A tyrosine, able both to hydrogen-bond and to offer a flat ring to nonpolar side chains, lay amid the loops that formed most of the binding site on the target, a Sphingobacterium protein annotated as related to MCBG. The binder was a 68-residue helical miniprotein. All structures and binding effects described here were computed, and none was measured.

Target sequence: MYIQEKIFKKVNNQAFQTKGAEFENCVFDSCSFNQGDFTDSKFISCSFVDCDLSSAILARTSFQEVKFEQCKMMGLIFDRCDTFGLSFAFESCQLSYSSFFNLKIKQTHFSDSILHYVDFSQTDLSDGVLNNCDLDRATFGQTILEKTDFRTSFNYIIDPENNKINKAKFSLSSIAGLLAKYNIKIER

Starting binder: DDDDDDDDDEDEDDEEARRRYREFFAKNSELAREMREEFEKYGLTREEQERVMANYIYWMRRRERRRR

Structure prediction before any mutation:
Amino acid sequence: MYIQEKIFKKVNNQAFQTKGAEFENCVFDSCSFNQGDFTDSKFISCSFVDCDLSSAILARTSFQEVKFEQCKMMGLIFDRCDTFGLSFAFESCQLSYSSFFNLKIKQTHFSDSILHYVDFSQTDLSDGVLNNCDLDRATFGQTILEKTDFRTSFNYIIDPENNKINKAKFSLSSIAGLLAKYNIKIER
Amino acid sequence: DDDDDDDDDEDEDDEEARRRYREFFAKNSELAREMREEFEKYGLTREEQERVMANYIYWMRRRERRRR
Repeated sequence: MYIQEKIFKKVNNQAFQTKGAEFENCVFDSCSFNQGDFTDSKFISCSFVDCDLSSAILARTSFQEVKFEQCKMMGLIFDRCDTFGLSFAFESCQLSYSSFFNLKIKQTHFSDSILHYVDFSQTDLSDGVLNNCDLDRATFGQTILEKTDFRTSFNYIIDPENNKINKAKFSLSSIAGLLAKYNIKIER
Repeated sequence: DDDDDDDDDEDEDDEEARRRYREFFAKNSELAREMREEFEKYGLTREEQERVMANYIYWMRRRERRRR
């Protein structure tokens, strides 16, 4: 099923089945897709605004130039998304407990988002921007963060010896997150 | 008295996975409490909360196995 240039407002999983469907230039506004099955679906140049996608299944889901705004996206496992053309951005989203493990998502932007306990291990976030994001207990391990901009984000812990941080940008106010492995106290 | 049985399938693991999930959160009760507080703040149903918690454990363990 292929649908283009449509606005879906206030739909839910019962009225709307996404598995295996393809959407291009569509807007999903205030939709309830919690626990939804997006297996084998494709979203091209789509936006999700004020949607609940928490616990949705993303197996082989394709996201190409997709934007999520004001979405609840807790517990999403992007690990098994289709990697072809994978591209998305997040603004004002709740992504706690989600995973981007082992994905190549260079130049990805997260803005004003909550990223508690998100797994970025083995992720390529090169040239990405995390603007005003709460990274409390997010995991960074073998993560490529070259030129990644963290200057307005906070609560991160990133071991410089286990991640590639060449030319990454950090604020002085949160730089302690790079020193956590040394178990020191930093005072003013 | 235990259930080292399995019903056959590939994933005898369904029941074992549930046991491991319960054991993990019993040993990590503070984490479970923090997760549930955040879930309540964002209005997740009990069923959604359990799925998020279960997925968190499942994929964390897969990551550990795929470290090659």

The binder's second and third helices lay across this tyrosine, Y97, and its neighbors. Each round altered the binder and compared it with the best design so far, termed the reference.

## Round 1: E38L

The E38L variant was predicted to engage the target far less strongly than the starting design. In the second helix, E38 had hydrogen-bonded to target Q94, S96, Y97 and H116 while resting against M74 and Y97. Leucine cannot make such side-chain bonds, which probably explains why the variant could not be placed reliably on the target.

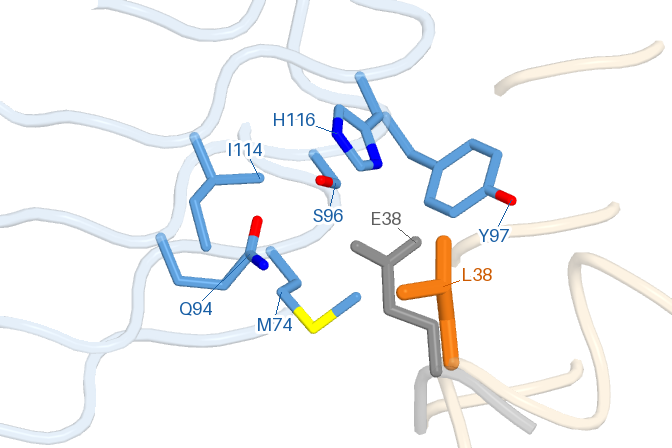
E38L near target Q94, S96, Y97 and H116, with the old side chain in gray, the new one in orange and target residues in blue. The close-ups each come from a single predicted structure, whose polar contacts are dashed; the text counts only contacts that most of the models share.

## Round 2: L31F

L31F greatly weakened modelled binding. L31, earlier in the same helix, had leaned against target Y117. Although phenylalanine is also hydrophobic, no dependable binding arrangement emerged, suggesting that its larger, rigid ring did not fit there.

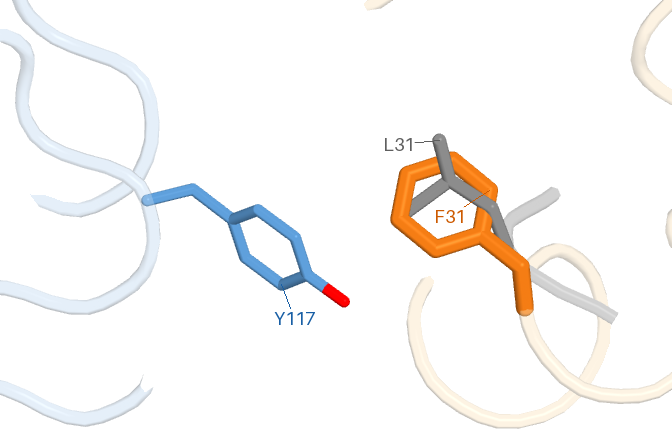
L31F beside target Y117.

## Round 3: R63A

Calculations indicated that R63A was roughly neutral toward complex formation. In the third helix, R63 had touched target F101 and formed a salt bridge with D119, whereas alanine made no lasting contact. The salt bridge appeared dispensable, perhaps because binder W59 now reached target S99 and D119. The starting design remained the reference.

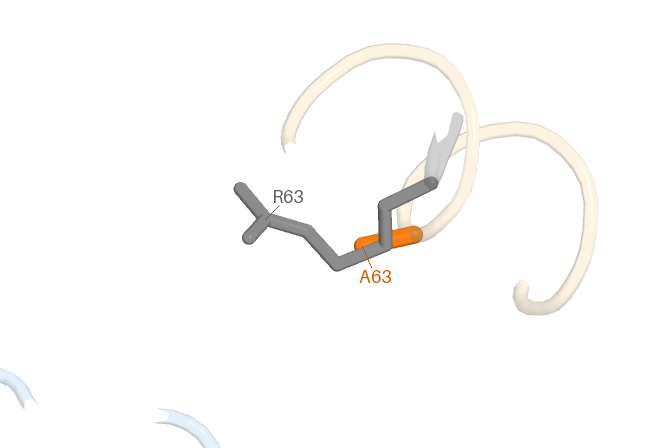
R63A, with the old binder laid onto the new pose and no target residue close enough to be drawn.

## Round 4: W59I

Following W59I, predicted binding was enhanced. The third-helix tryptophan had lain against target I77 and R80; isoleucine instead met S99 and D119. Binder R63 lost its contacts with F101 and D119, but V52 reached target M74, Y58 reached I77, and N55 hydrogen-bonded to the backbone of G75. The smaller side chain plausibly let the helix settle more closely along the site. This variant became the reference.

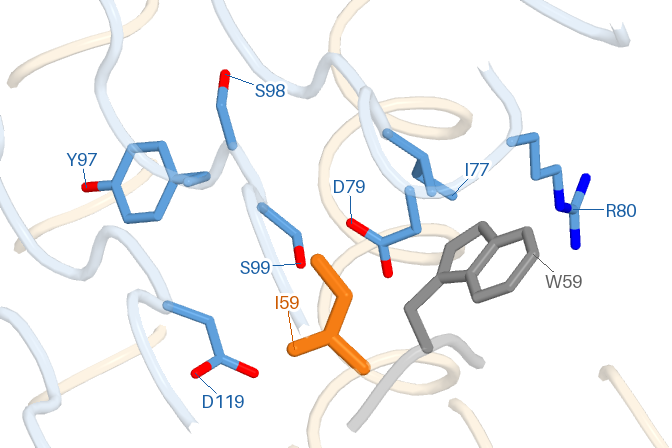
W59I among target I77, R80, S99 and D119.

## Round 5: E38H and N55T

The computed outcome for E38H with N55T was a loss against the reference. Histidine kept a hydrogen bond to target Y97 and touched Y117, but lacked the glutamate's bonds to Q94, S96 and H116. Threonine, in the third helix, preserved the asparagine's contacts with the target's G75 backbone and I77. The thinner polar network at position 38 was the likelier cause, although the substitutions were not tested separately.

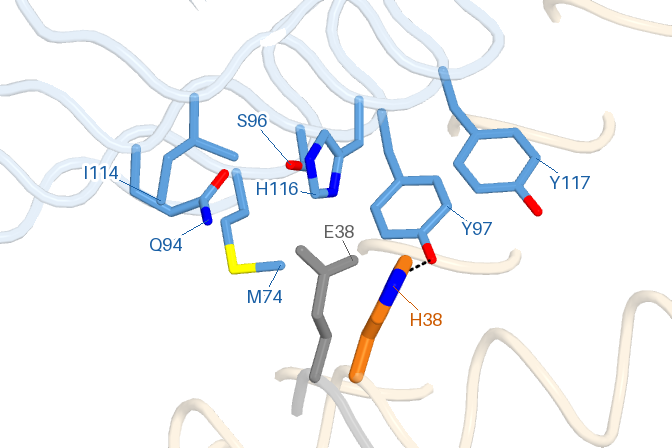
E38H near target Q94, S96, Y97, H116 and Y117.

## Round 6: R62W

With R62W, predicted affinity diminished. From the third helix, R62 had formed a salt bridge with target D79, hydrogen-bonded to S99 and lain against F101. Tryptophan retained only the F101 contact. An aromatic pairing apparently could not replace a positive charge beside this acidic part of the target.

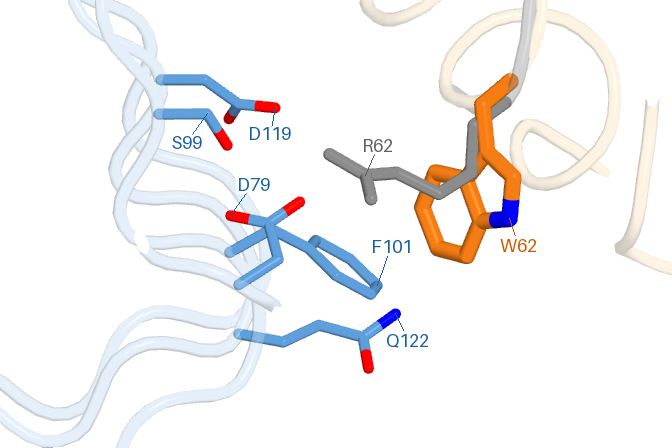
R62W near target D79, S99 and F101.

## Round 7: E34W and V52M

The variant carrying E34W and V52M was predicted to bind far less strongly than the reference. E34, in the second helix, had hydrogen-bonded to target Y117 and paired with R137, while V52, in the third, had nestled against M74, G75 and Y97. The complex could no longer be modelled with confidence. Losing the charge pair or crowding the valine's space could each have been responsible.

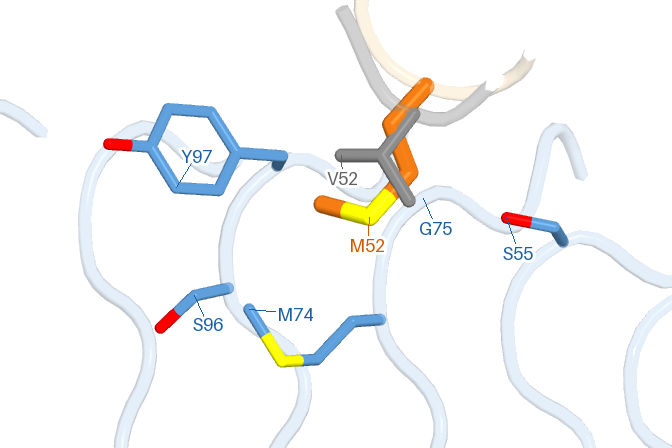
V52M among target M74, G75 and Y97.

## Round 8: F39Y and N55Q

Together, F39Y and N55Q sharply weakened computed binding. F39, in the second helix, had rested on target M74 and Y97, and binder N55 had bonded to the G75 backbone beside I77. The variant found no convincing position on the target. The added hydroxyl may have been unwelcome on a nonpolar patch, or the longer amide may have overshot its partner.

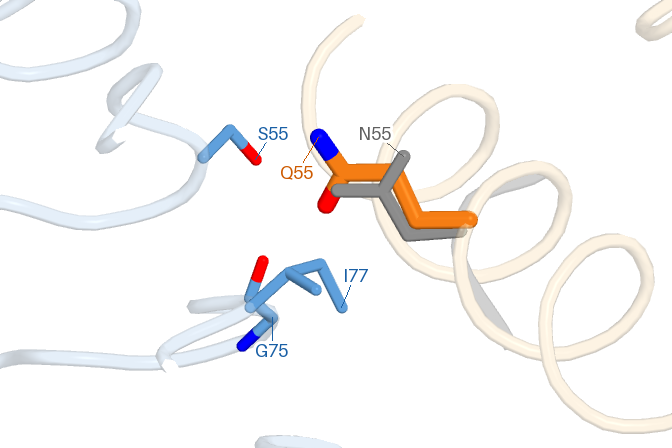
N55Q near target S55, G75 and I77.

## Round 9: E47Q

Calculations indicated that E47Q neither favored nor disfavored the complex appreciably. Near the start of the third helix, E47 had only grazed target Q35, and the glutamine hydrogen-bonded to that residue through its own backbone. The charge seemed to matter little at this peripheral position, and the substitution was not retained.

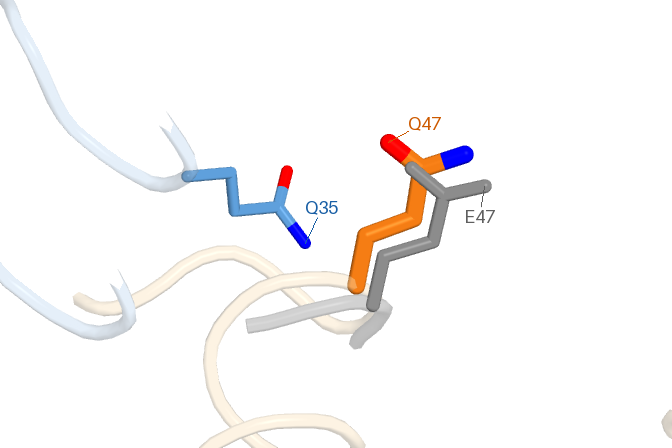
E47Q beside target Q35.

## Round 10: E47D and R51W

After E47D and R51W, modelled binding was reduced. Aspartate, like the glutamate before it, scarcely reached target Q35. One helical turn along, R51 had touched target Q35 and S55 and hydrogen-bonded to the S55 backbone; tryptophan kept only nonpolar contact with S55. A bulky ring may have suited this polar edge poorly, though its effect was not isolated.

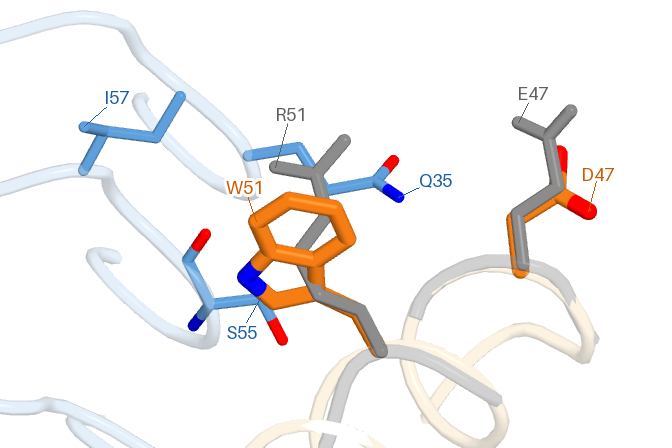
R51W and E47D near target Q35, S55 and I57.

## Round 11: E34K and F39Y

For E34K with F39Y, the predicted outcome was a large loss, and no reliable complex was obtained. Lysine put a positive charge where glutamate had engaged target R137 and Y117, inviting repulsion from the arginine. Tyrosine again added a hydroxyl to the ring that had met target M74 and Y97. Each position had also been altered in an earlier pair that fared badly, so neither could be singled out.

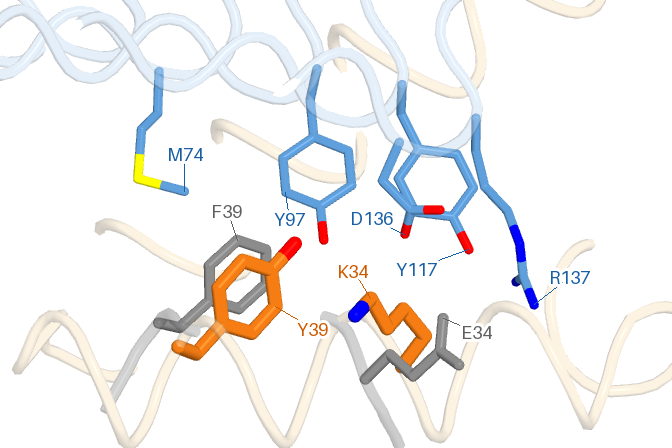
E34K and F39Y near target M74, Y97, Y117 and R137.

## Round 12: Y42W

With Y42W, predicted affinity improved over the reference. At the end of the second helix, the tyrosine had touched target M74 and Q94, its backbone bonded to K72. Tryptophan kept the backbone bond and the Q94 contact, and exchanged M74 for I114. The broader ring presumably covered more of the adjacent hydrophobic surface. The new reference carried W59I and Y42W.

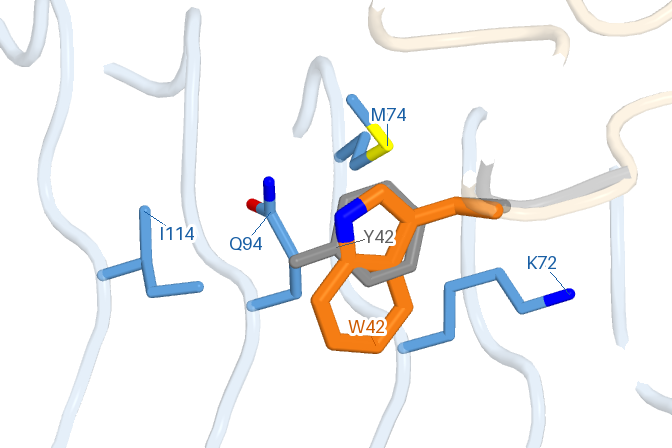
Y42W among target K72, M74, Q94 and I114.

## Round 13: F39W

The F39W variant was expected to engage the target far less strongly than the reference. Tryptophan still touched target Y97 but lost the phenylalanine's contact with M74. Elsewhere, binder Y56 left Y97, and the hydrogen bonds from binder E34 to Y117 and from E47 to Q35 disappeared. Changes across both helices suggested that the larger ring had disturbed the seating of the whole binder.

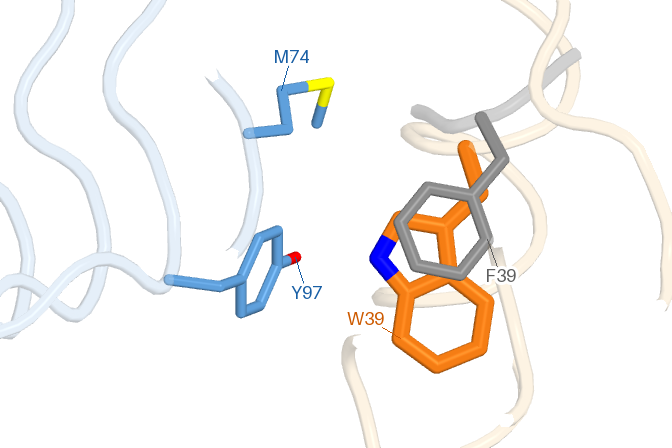
F39W beside target M74 and Y97.

## Round 14: R51E

R51E left computed binding essentially as it was. In the current reference, the arginine touched only target S55; glutamate touched both S55 and Q35, and the backbone of binder V52 gained a hydrogen bond to S55. Tolerance of a reversed charge implied that either flexible, polar side chain could serve at this edge. The reference kept its arginine.

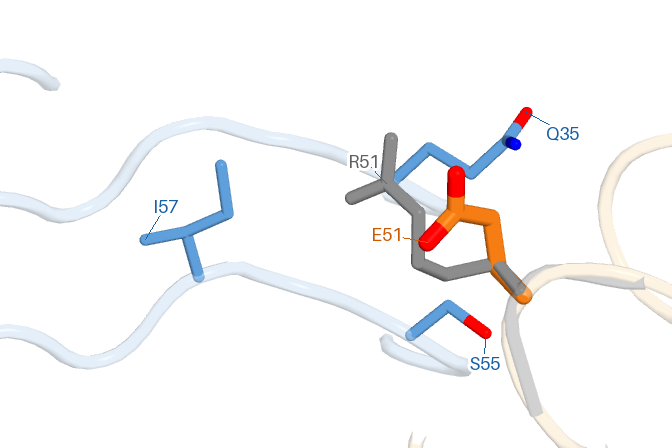
R51E near target Q35, S55 and I57.

## Round 15: L31V and E48Q

Calculations indicated that L31V with E48Q was about neutral toward complex formation. Valine maintained the leucine's contact with target Y117. In the third helix, E48 had hydrogen-bonded to target N34 but sat near the like charge of D52; glutamine still touched N34 and bonded to D52 instead. Any relief of repulsion may have been offset by the smaller residue at position 31, but the contacts did not establish this. The pair was not carried forward.

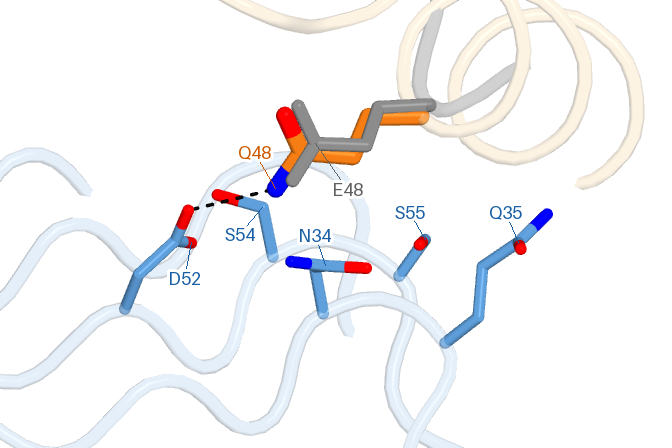
E48Q near target N34, Q35 and D52.

## Round 16: E48Q and R63I

Following E48Q and R63I, predicted binding was enhanced. Glutamine again replaced the like-charge encounter with a hydrogen bond to target D52. R63, which in this reference hydrogen-bonded to target T139, gave way to an isoleucine resting against both T139 and D119. Binder W42 also reached target M74, while E38 lost its bond to S96. Reduced repulsion and added packing were both plausible contributors, but neither substitution was tested alone. Both entered the reference.

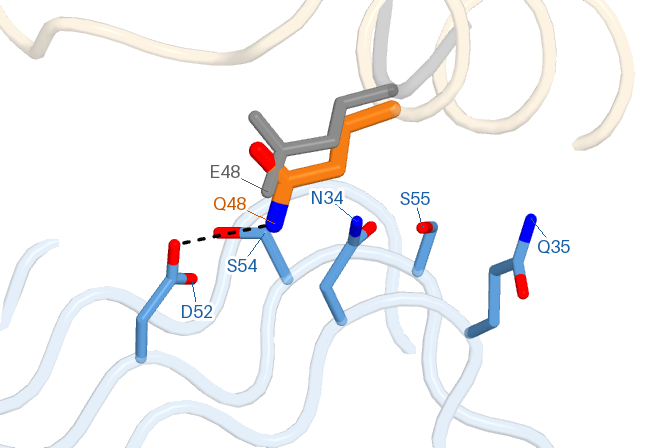
E48Q among target N34, D52, S54 and S55.

## Round 17: Y56F

The modelled outcome for Y56F was neither a gain nor a loss. In the middle of the third helix, phenylalanine lay against target Y97 and Y117 as tyrosine had, suggesting that the hydroxyl contributed little. Binder E34 and E38 lost their bonds to target Y117 and H116, respectively, without evident cost. The reference was unchanged.

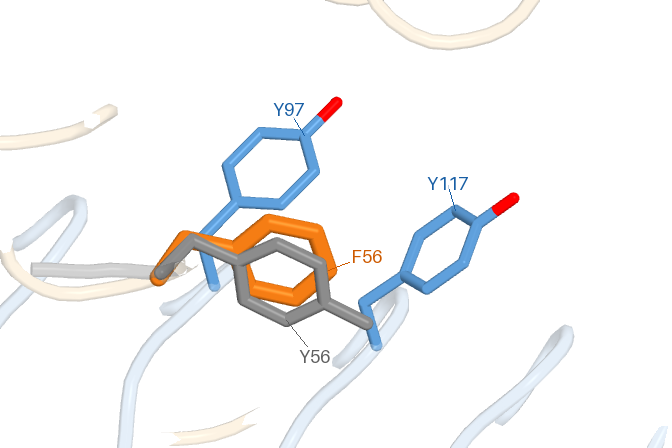
Y56F beside target Y97 and Y117.

## The final design

The best design overall carried Y42W, E48Q, W59I and R63I. Its interface was modelled with confidence, and its predicted binding was far better than that of the starting design.

Final binder: DDDDDDDDDEDEDDEEARRRYREFFAKNSELAREMREEFEKWGLTREQQERVMANYIYIMRRIERRRR

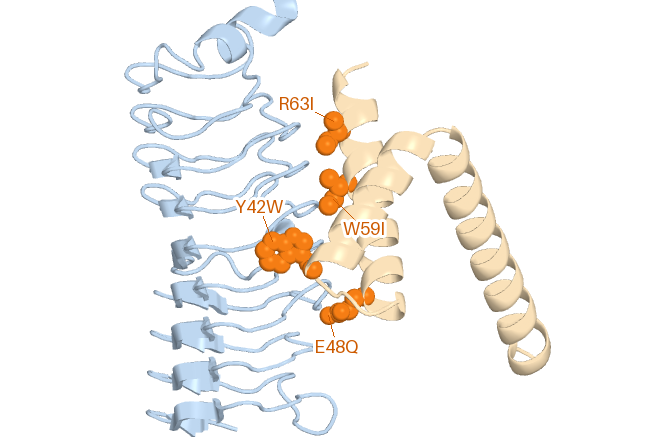
The final complex, with the target in pale blue, the binder in pale orange and side chains that differ from the start as orange spheres.

## What the predictions favored

Around target M74 and Y97, the predictions favored closely fitted hydrophobic residues, with phenylalanine at binder position 39, valine at 52 and either tyrosine or phenylalanine at 56. Tryptophan was preferred at 42, where it reached target I114, but compact isoleucine was preferred at 59. Position 31, against target Y117, suited a modest aliphatic side chain.

The favored polar residues were glutamate at binder position 38, bonding to target Y97 and its neighbors, and arginine at 62, facing target D79. Evidence for glutamate at 34, opposite target R137, and asparagine at 55, against the G75 backbone, came only from paired substitutions, as did that for valine at 52, glutamine at 48 and isoleucine at 63. Charge appeared to matter little at 47 and 51. The predictions argued most clearly against larger rings at 31 and 39, and against trading the charged side chains at 38 and 62 for hydrophobic ones.